Designing a minibinder for Pin1

The target is peptidyl-prolyl cis-trans isomerase NIMA-interacting 1 (Pin1).

Target sequence: MADEEKLPPGWEKRMSRSSGRVYYFNHITNASQWERPSGGSTVGGSSKNGQGEPAKVRCSHLLVKHSQSRRPSSWRQEKITRSKEEALELINGYIQKIKSGEEDFESLASQFSDCSSAKARGDLGPFSRGQMQKPFEDASFALRTGEMSGPVFTDSGIHIILRTE

Starting binder sequence: SKEEFIKTFNELFKEFKKENKGLLESKREKSYDEIEKKLREFLKKNFPGFSEKEINDFLDLFAMSDPGIAASQAIKIFANIHGQ

Modelled complex:
């Protein structure tokens, strides 16, 4: 639709089935929100194509593994047996707590991420394209600084990604 | 130093990549378990001071990358976490 041409990359307008309210969804990051995403506003905004993306981004993540993960073990649990569906429920719960302000991302990542980067509050440092699994890479580069993804699926498990630079 | 450690790792890892090119480029037909087994052997041979915890931390970080392309980000994160 015409509004999608004015939104930042990956964003589209949707309708909530339960409330009838308009909301915005990003099909690259799986993020959703009620507010129109910034930087893609109608007038005065830059319409630059993908050539304007940074060469590197810095992200933190919270990973929840499941029984089908590439490495179904972690510092938290030697054998991870939860289902993919249970992992998604955990991820959605963490997203809800972060968005409500009940918990912050770094605290949850430190305590509950199945990745060893939990010891660095989820920080993965700066990276360029070609280094991470493709779904993780695409989501990371579609986020703006300070933005958080929805659930992102990779062979490692299900991630919440926070772009910090 | 951390920079010297990363440099040494990358030099040694070039030989690992060369020796295991076919395995590392397999996407669906080869078990990731075999890549991990080879990588454990590599780490134990070249870094015998690594604990099992350090080995598992590296393997976790490596699994975040595309296995055909990059240990370089994994080793940087590993070095930052462990102060090596």
């Amino acid at each position: 639709m015409a509004d999608e041409e004015k939104l930042p990359p990956g964003w589209e307008k949707r309708m909530s089935r339960s409330s009838g309210r308009v909301y915005y969804f990003n099909h690259i990051t799986n993020a959703s929100q009620w507010e129109r995403p910034s930087g893609g506003s109608t007038v005065g905004g830059s319409s630059k194509n993908g050539q304007g993306e940074p060469a590197k981004v810095r992200c933190s993540h919270l990973l929840v593994k499941h029984s089908q993960s590439r490495r179904p073990s972690s510092w938290r649990q030697e054998k991870i047996t939860r289902s993919k569906e249970e992992a998604l429920e955990l991820i959605n719960g963490y997203i809800q707590k972060i968005k409500s302000g009940e918990e912050d991302f770094e605290s949850l990542a430190s305590q509950f991420s199945d990745c060893s980067s939990a010891k660095a509050r989820g920080d993965l440092g700066p990276f360029s394209r070609g280094q991470m699994q493709k779904p993780f890479e695409d989501a990371s580069f579609a986020l703006r600084t300070g933005e958080m993804s929805g659930p992102v699926f990779t062979d490692s498990g299900i991630h919440i990604i926070l772009r910090t630079e | 130093s951390k920079e010297e450690f990363i440099k040494t790792f990358n030099e040694l890892f070039k030989e690992f990549k060369k020796e295991n090119k076919g395995l590392l480029e397999s996407k669906r037909e080869k078990s990731y378990d075999e890549i991990e087994k080879k990588l454990r052997e590599f780490l134990k041979k070249n870094f015998p001071g690594f604990s099992e915890k350090e080995i598992n931390d590296f393997l976790d970080l490596f699994a975040m990358s595309d296995p055909g392309i990059a240990a370089s980000q994994a080793i940087k994160i590993f070095a930052n976490i462990h102060g090596q």

All structures and outcomes here are computed predictions, untested by experiment.

1. Is binding preserved when the binder carries Y32G+D60F? Result: No, predicted binding falls sharply. Originally, Y32 in helix 2 rests against target R70, while D60 in helix 3 forms salt bridges with target K65 and R71 and hydrogen-bonds to target S116. The variant cannot be placed reliably. Losing an acid beside this basic patch probably hurts, though losing the aromatic ring may too.

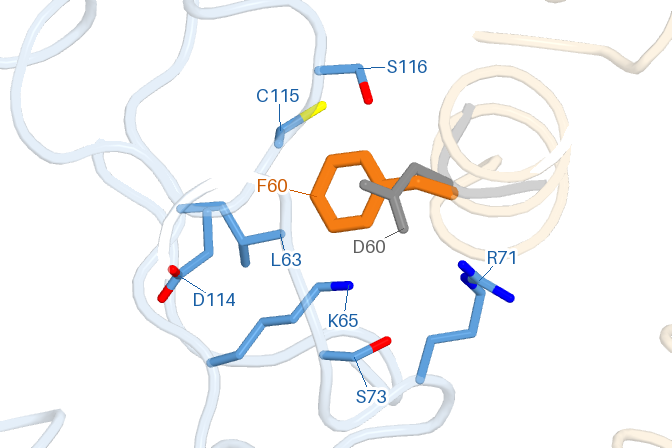
D60F overlaid on the earlier pose near target K65, R71 and S116, with the old side chain gray, the new one orange and target residues blue. Only one of the repeated predictions is pictured each time, with dashes for its possible hydrogen bonds; the text follows the consensus of the predictions, so the two can differ.

2. Would S65T+D66N be preferred over the starting design? Result: Yes, it is predicted to bind better and becomes the working design. In the binder's loop, T65 loses serine's backbone hydrogen bond to target R70. However, where D66 only grazed the target, N66 hydrogen-bonds to the backbone of target G130 and Q131, plausibly anchoring the loop.

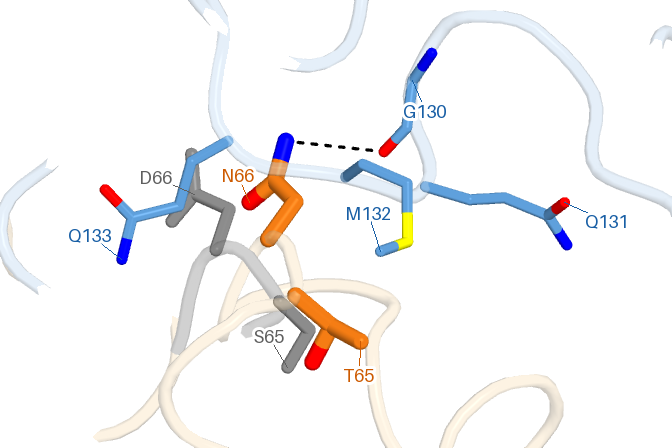
S65T+D66N beside target G130, Q131, M132 and Q133.

3. Does L59R+I77A raise binding? Result: It doesn't; it greatly lowers predicted binding. Binder L59 in helix 3 lay against target R71, and arginine keeps that contact but brings positive charges together. In helix 4, A77 scarcely reaches target L124, which isoleucine packed against. Repulsion and lost hydrophobic contact may both contribute.

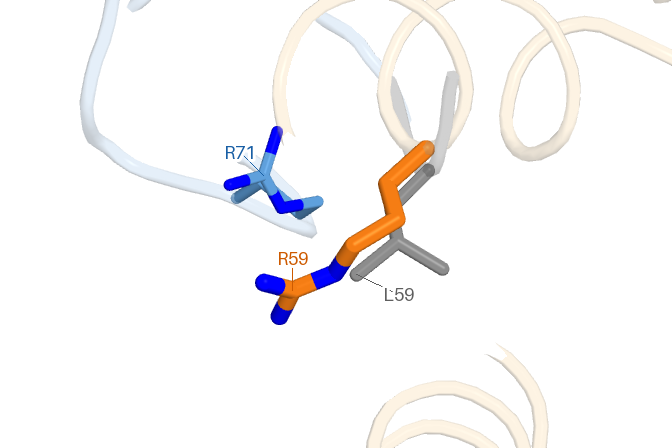
L59R beside target R71.

4. Is binding preserved with L59D+I81T? Result: No, it is predicted to weaken. Despite its complementary charge, binder D59 hardly meets target R71, and binder E36 loses its salt bridge to that arginine. T81 in helix 4 gives up most of isoleucine's contact with target S116, S117 and K119. Both smaller, polar replacements seem to pack less well.

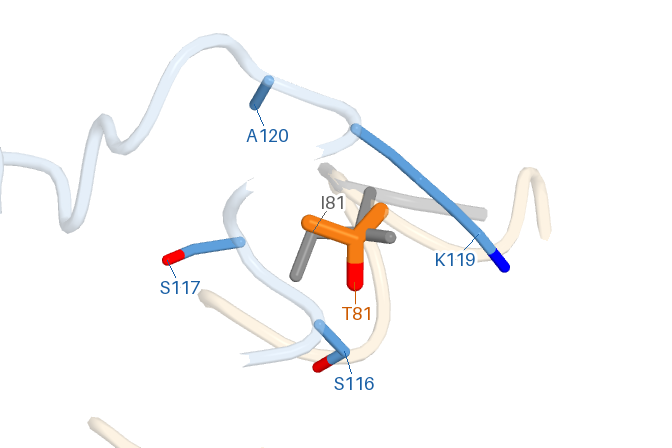
I81T beside target S116, S117, K119 and A120.

5. Would E29K+A70G be preferred over the working design? Result: Yes, modelled binding improves, and both mutations are kept. Binder position 29 in helix 2 has no stable target contact before or after. G70 in helix 4 just brushes target Q131, where alanine had no lasting contact. These contacts do not explain the gain.

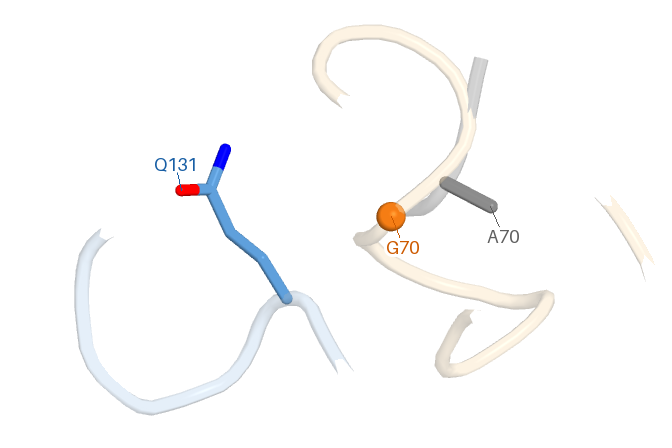
A70G beside target Q131.

6. Does N66D+Q73P raise binding? Result: It doesn't; predicted binding drops. Binder D66 retains the backbone bond to target Q131 but loses the bond to target G130, presumably because aspartate's side chain cannot donate one. P73 loses glutamine's hydrogen bonds to the backbone of target L124 and P126 and its contact with target F127. Proline may also distort helix 4.

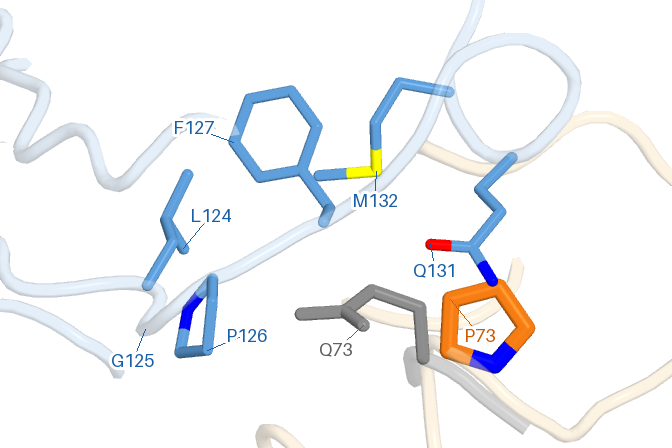
Q73P near target L124, P126, F127 and Q131.

7. Is binding preserved with M64P+Q73F? Result: No, it is predicted to be much weaker. At the end of helix 3, P64 trades methionine's contacts with target H61 and C115 for target M132, keeping its backbone bond to target Q133. Binder F73 packs more broadly than glutamine but loses its hydrogen bonds. The lost reach toward target H61 is one possible cause.

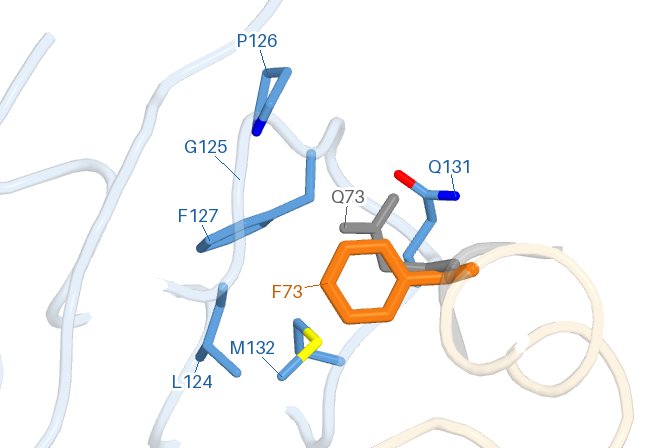
Q73F near target L124, F127, Q131 and M132.

8. Would D57S+L61D be preferred for engaging the target? Result: No, the working design is expected to bind far better. In helix 3, S57 loses most of aspartate's contact with target S116, while D61 gains a hydrogen bond to that serine, which leucine only skimmed. The contacts hardly explain so large a loss; replacing leucine with a charge might destabilize the binder itself.

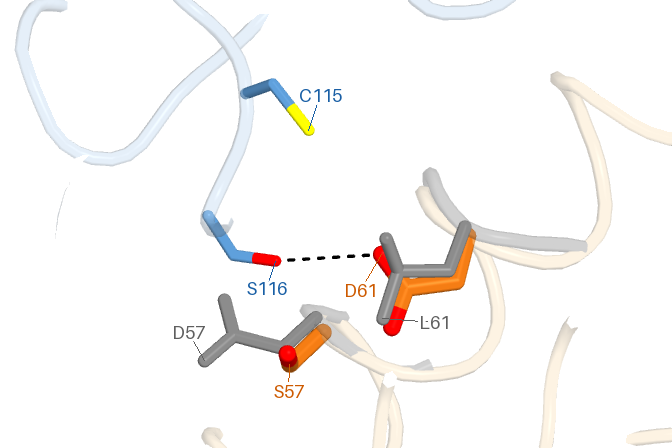
D57S+L61D beside target C115 and S116.

9. Does D60G+M64Y raise binding? Result: It doesn't; computed binding falls steeply. Binder Y64 keeps methionine's contacts and adds target L124 and M132, but G60 forfeits the salt bridges to target K65 and R71. As in round 1, removing the acid is a likely cause, although neither round isolates it.

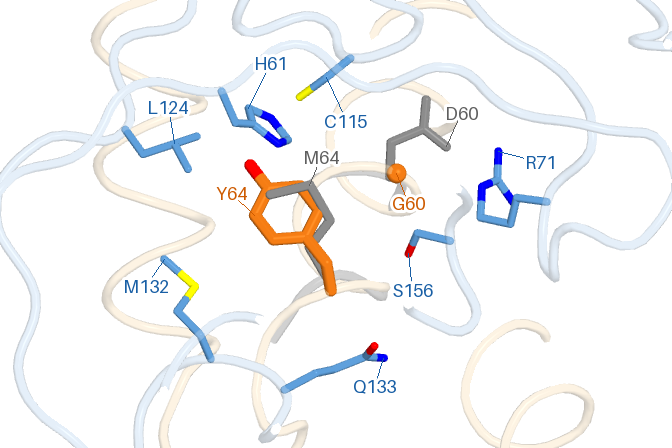
D60G+M64Y near target H61, R71, L124 and M132.

10. Is binding preserved with K53G+I77Y? Result: No, predicted binding is reduced. G53 in helix 3 removes a positive charge near target K119, which now pairs with binder D57. Binder Y77 keeps contact with target L124 and adds M132, yet binder Q73 loses its bonds to the target backbone and binder M64 leaves target C115. The bulky ring may displace its neighbors, or glycine may loosen the helix.

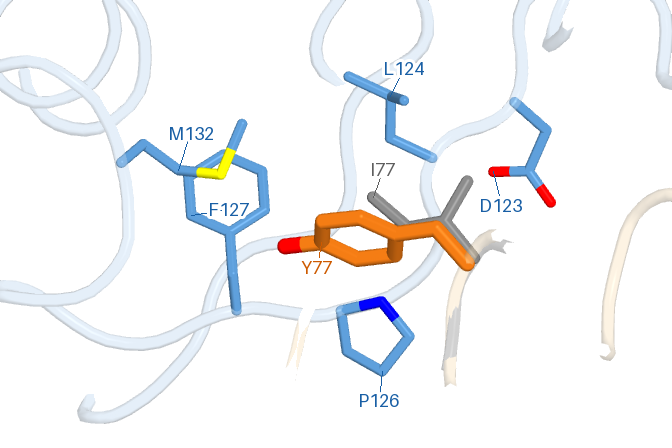
I77Y near target L124, P126 and M132.

11. Would D33K+Q73V be preferred over the working design? Result: Yes, it is predicted to bind better, and both mutations carry forward. Binder position 33 in helix 2 makes no lasting target contact either way. V73 gives up glutamine's hydrogen bonds and sits against target Q131 and M132, while binder N66 and I69 gain packing against target Q131. A compact hydrophobic residue may let the loop settle closer.

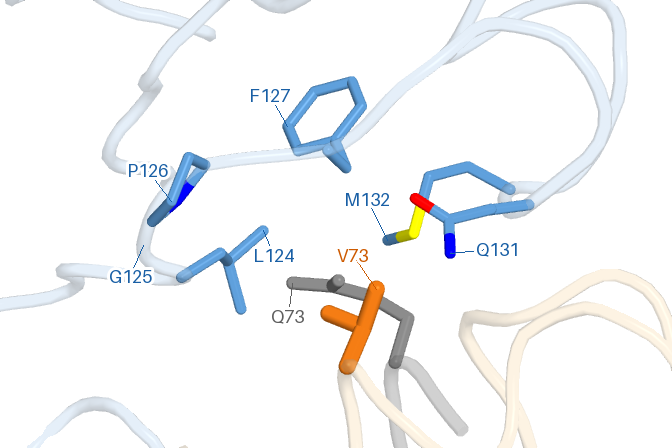
Q73V near target F127, Q131 and M132.

12. Does A63E+V73W raise binding? Result: It doesn't; predicted binding is about level, so the working design stays. E63 in helix 3 keeps alanine's backbone bonds to target R70 and Q133 and adds a salt bridge to target K65. Binder W73 hydrogen-bonds to the backbone of target L124, but both it and binder N66 stop packing against target Q131. Gains and losses may cancel.

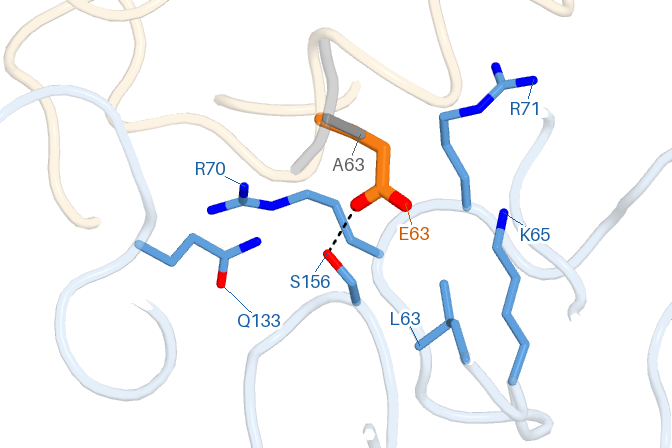
A63E near target K65, R70, Q133 and S156.

13. Is binding preserved with M64H+G70H? Result: No, modelled binding is greatly reduced. Binder H64 stays against target H61 and hydrogen-bonds to target S156, but loses methionine's contacts with target M132 and F136. Binder H70 presses on target G130 and Q131, while binder N66 and I69 lose their packing there. Polarity in a hydrophobic pocket and crowding of the loop are both plausible causes.

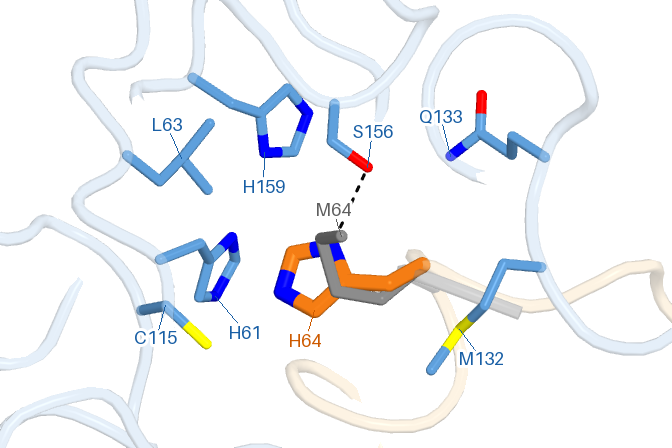
M64H near target H61, C115, M132 and S156.

14. Would D57E+M64V be preferred for engaging the target? Result: No; neither it nor the working design is predicted to bind better, so the mutations are dropped. Binder E57 stays against target S116 and reaches K119 for a salt bridge. Binder V64 loses target M132 and F136 but keeps H61 and a backbone bond to Q133. Either valine suffices or the new bridge compensates.

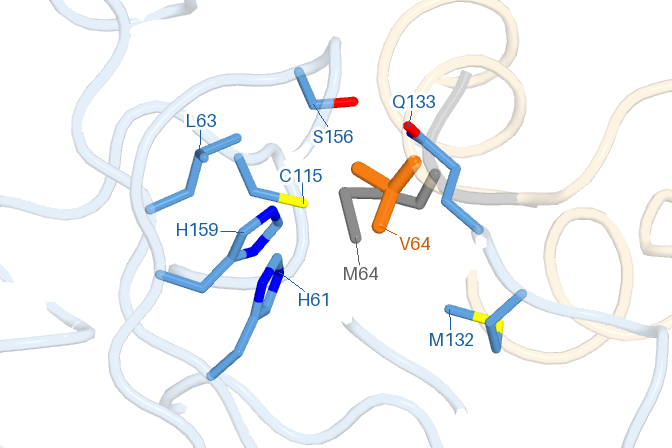
M64V near target H61, M132 and Q133.

15. Does E36L+N66L raise binding? Result: It doesn't; it lowers predicted binding. L36 in helix 2 replaces a salt bridge to target R71 with simple packing. Binder L66 lies along target G130, Q131 and M132 but loses the hydrogen bond to G130. Nonpolar contact appears a poor substitute at one or both sites.

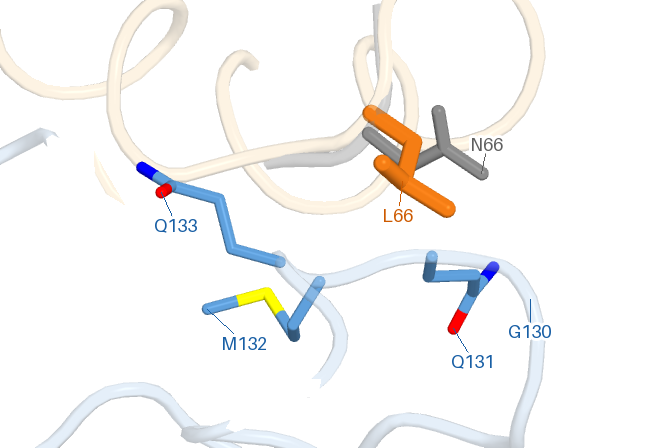
N66L beside target G130, Q131 and M132.

16. Is binding preserved with N66D+G70A? Result: No, restoring these starting residues greatly reduces predicted binding. Binder D66 loses the bond to target G130 and its packing against target Q131, which A70 now presses more closely than glycine did. Binder S72 loses its hydrogen bond to that glutamine, and binder V73 leaves target M132. This suggests a need for a donor at 66, room at 70, or both.

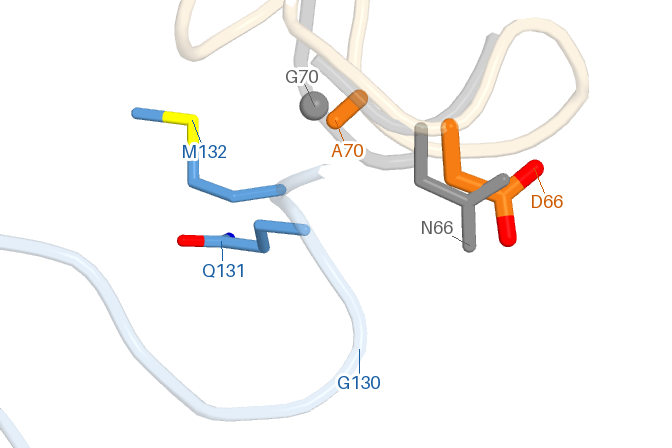
N66D+G70A beside target G130, Q131 and M132.

The best design overall comes from round 11 and carries E29K+D33K+S65T+D66N+A70G+Q73V. It is predicted to bind far better than the start, with a confidently modelled interface.

Final binder sequence: SKEEFIKTFNELFKEFKKENKGLLESKRKKSYKEIEKKLREFLKKNFPGFSEKEINDFLDLFAMTNPGIGASVAIKIFANIHGQ

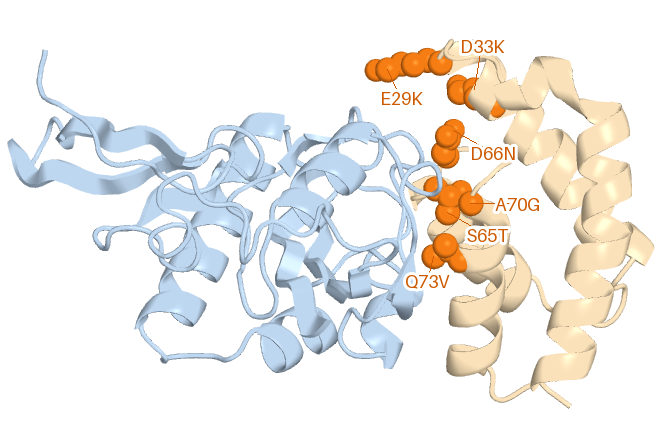
The final complex, with the target pale blue, the binder pale orange and side chains that differ from the start as orange spheres.

Because mutations came in pairs, individual preferences remain inferences. Facing the target's basic K65, R70 and R71, the predictions favor acids at binder positions 36 and 60, with packing from Y32 and L59 and backbone bonds from A63. At binder position 64 they favor a hydrophobic side chain that reaches target H61 while its backbone bonds to target Q133: methionine, or valine when accompanied by E57.

Along target G130 to M132, the predictions favor a binder with a hydrogen-bonding asparagine at 66, glycine at 70 and a compact valine at 73, though tryptophan is tolerated alongside E63. They also favor keeping the binder's hydrophobic L61, I77 and I81. They argue against removing the acid at 60, placing a charge at 59 or 61, putting proline at 64 or 73, and adding bulk at 70 or 77.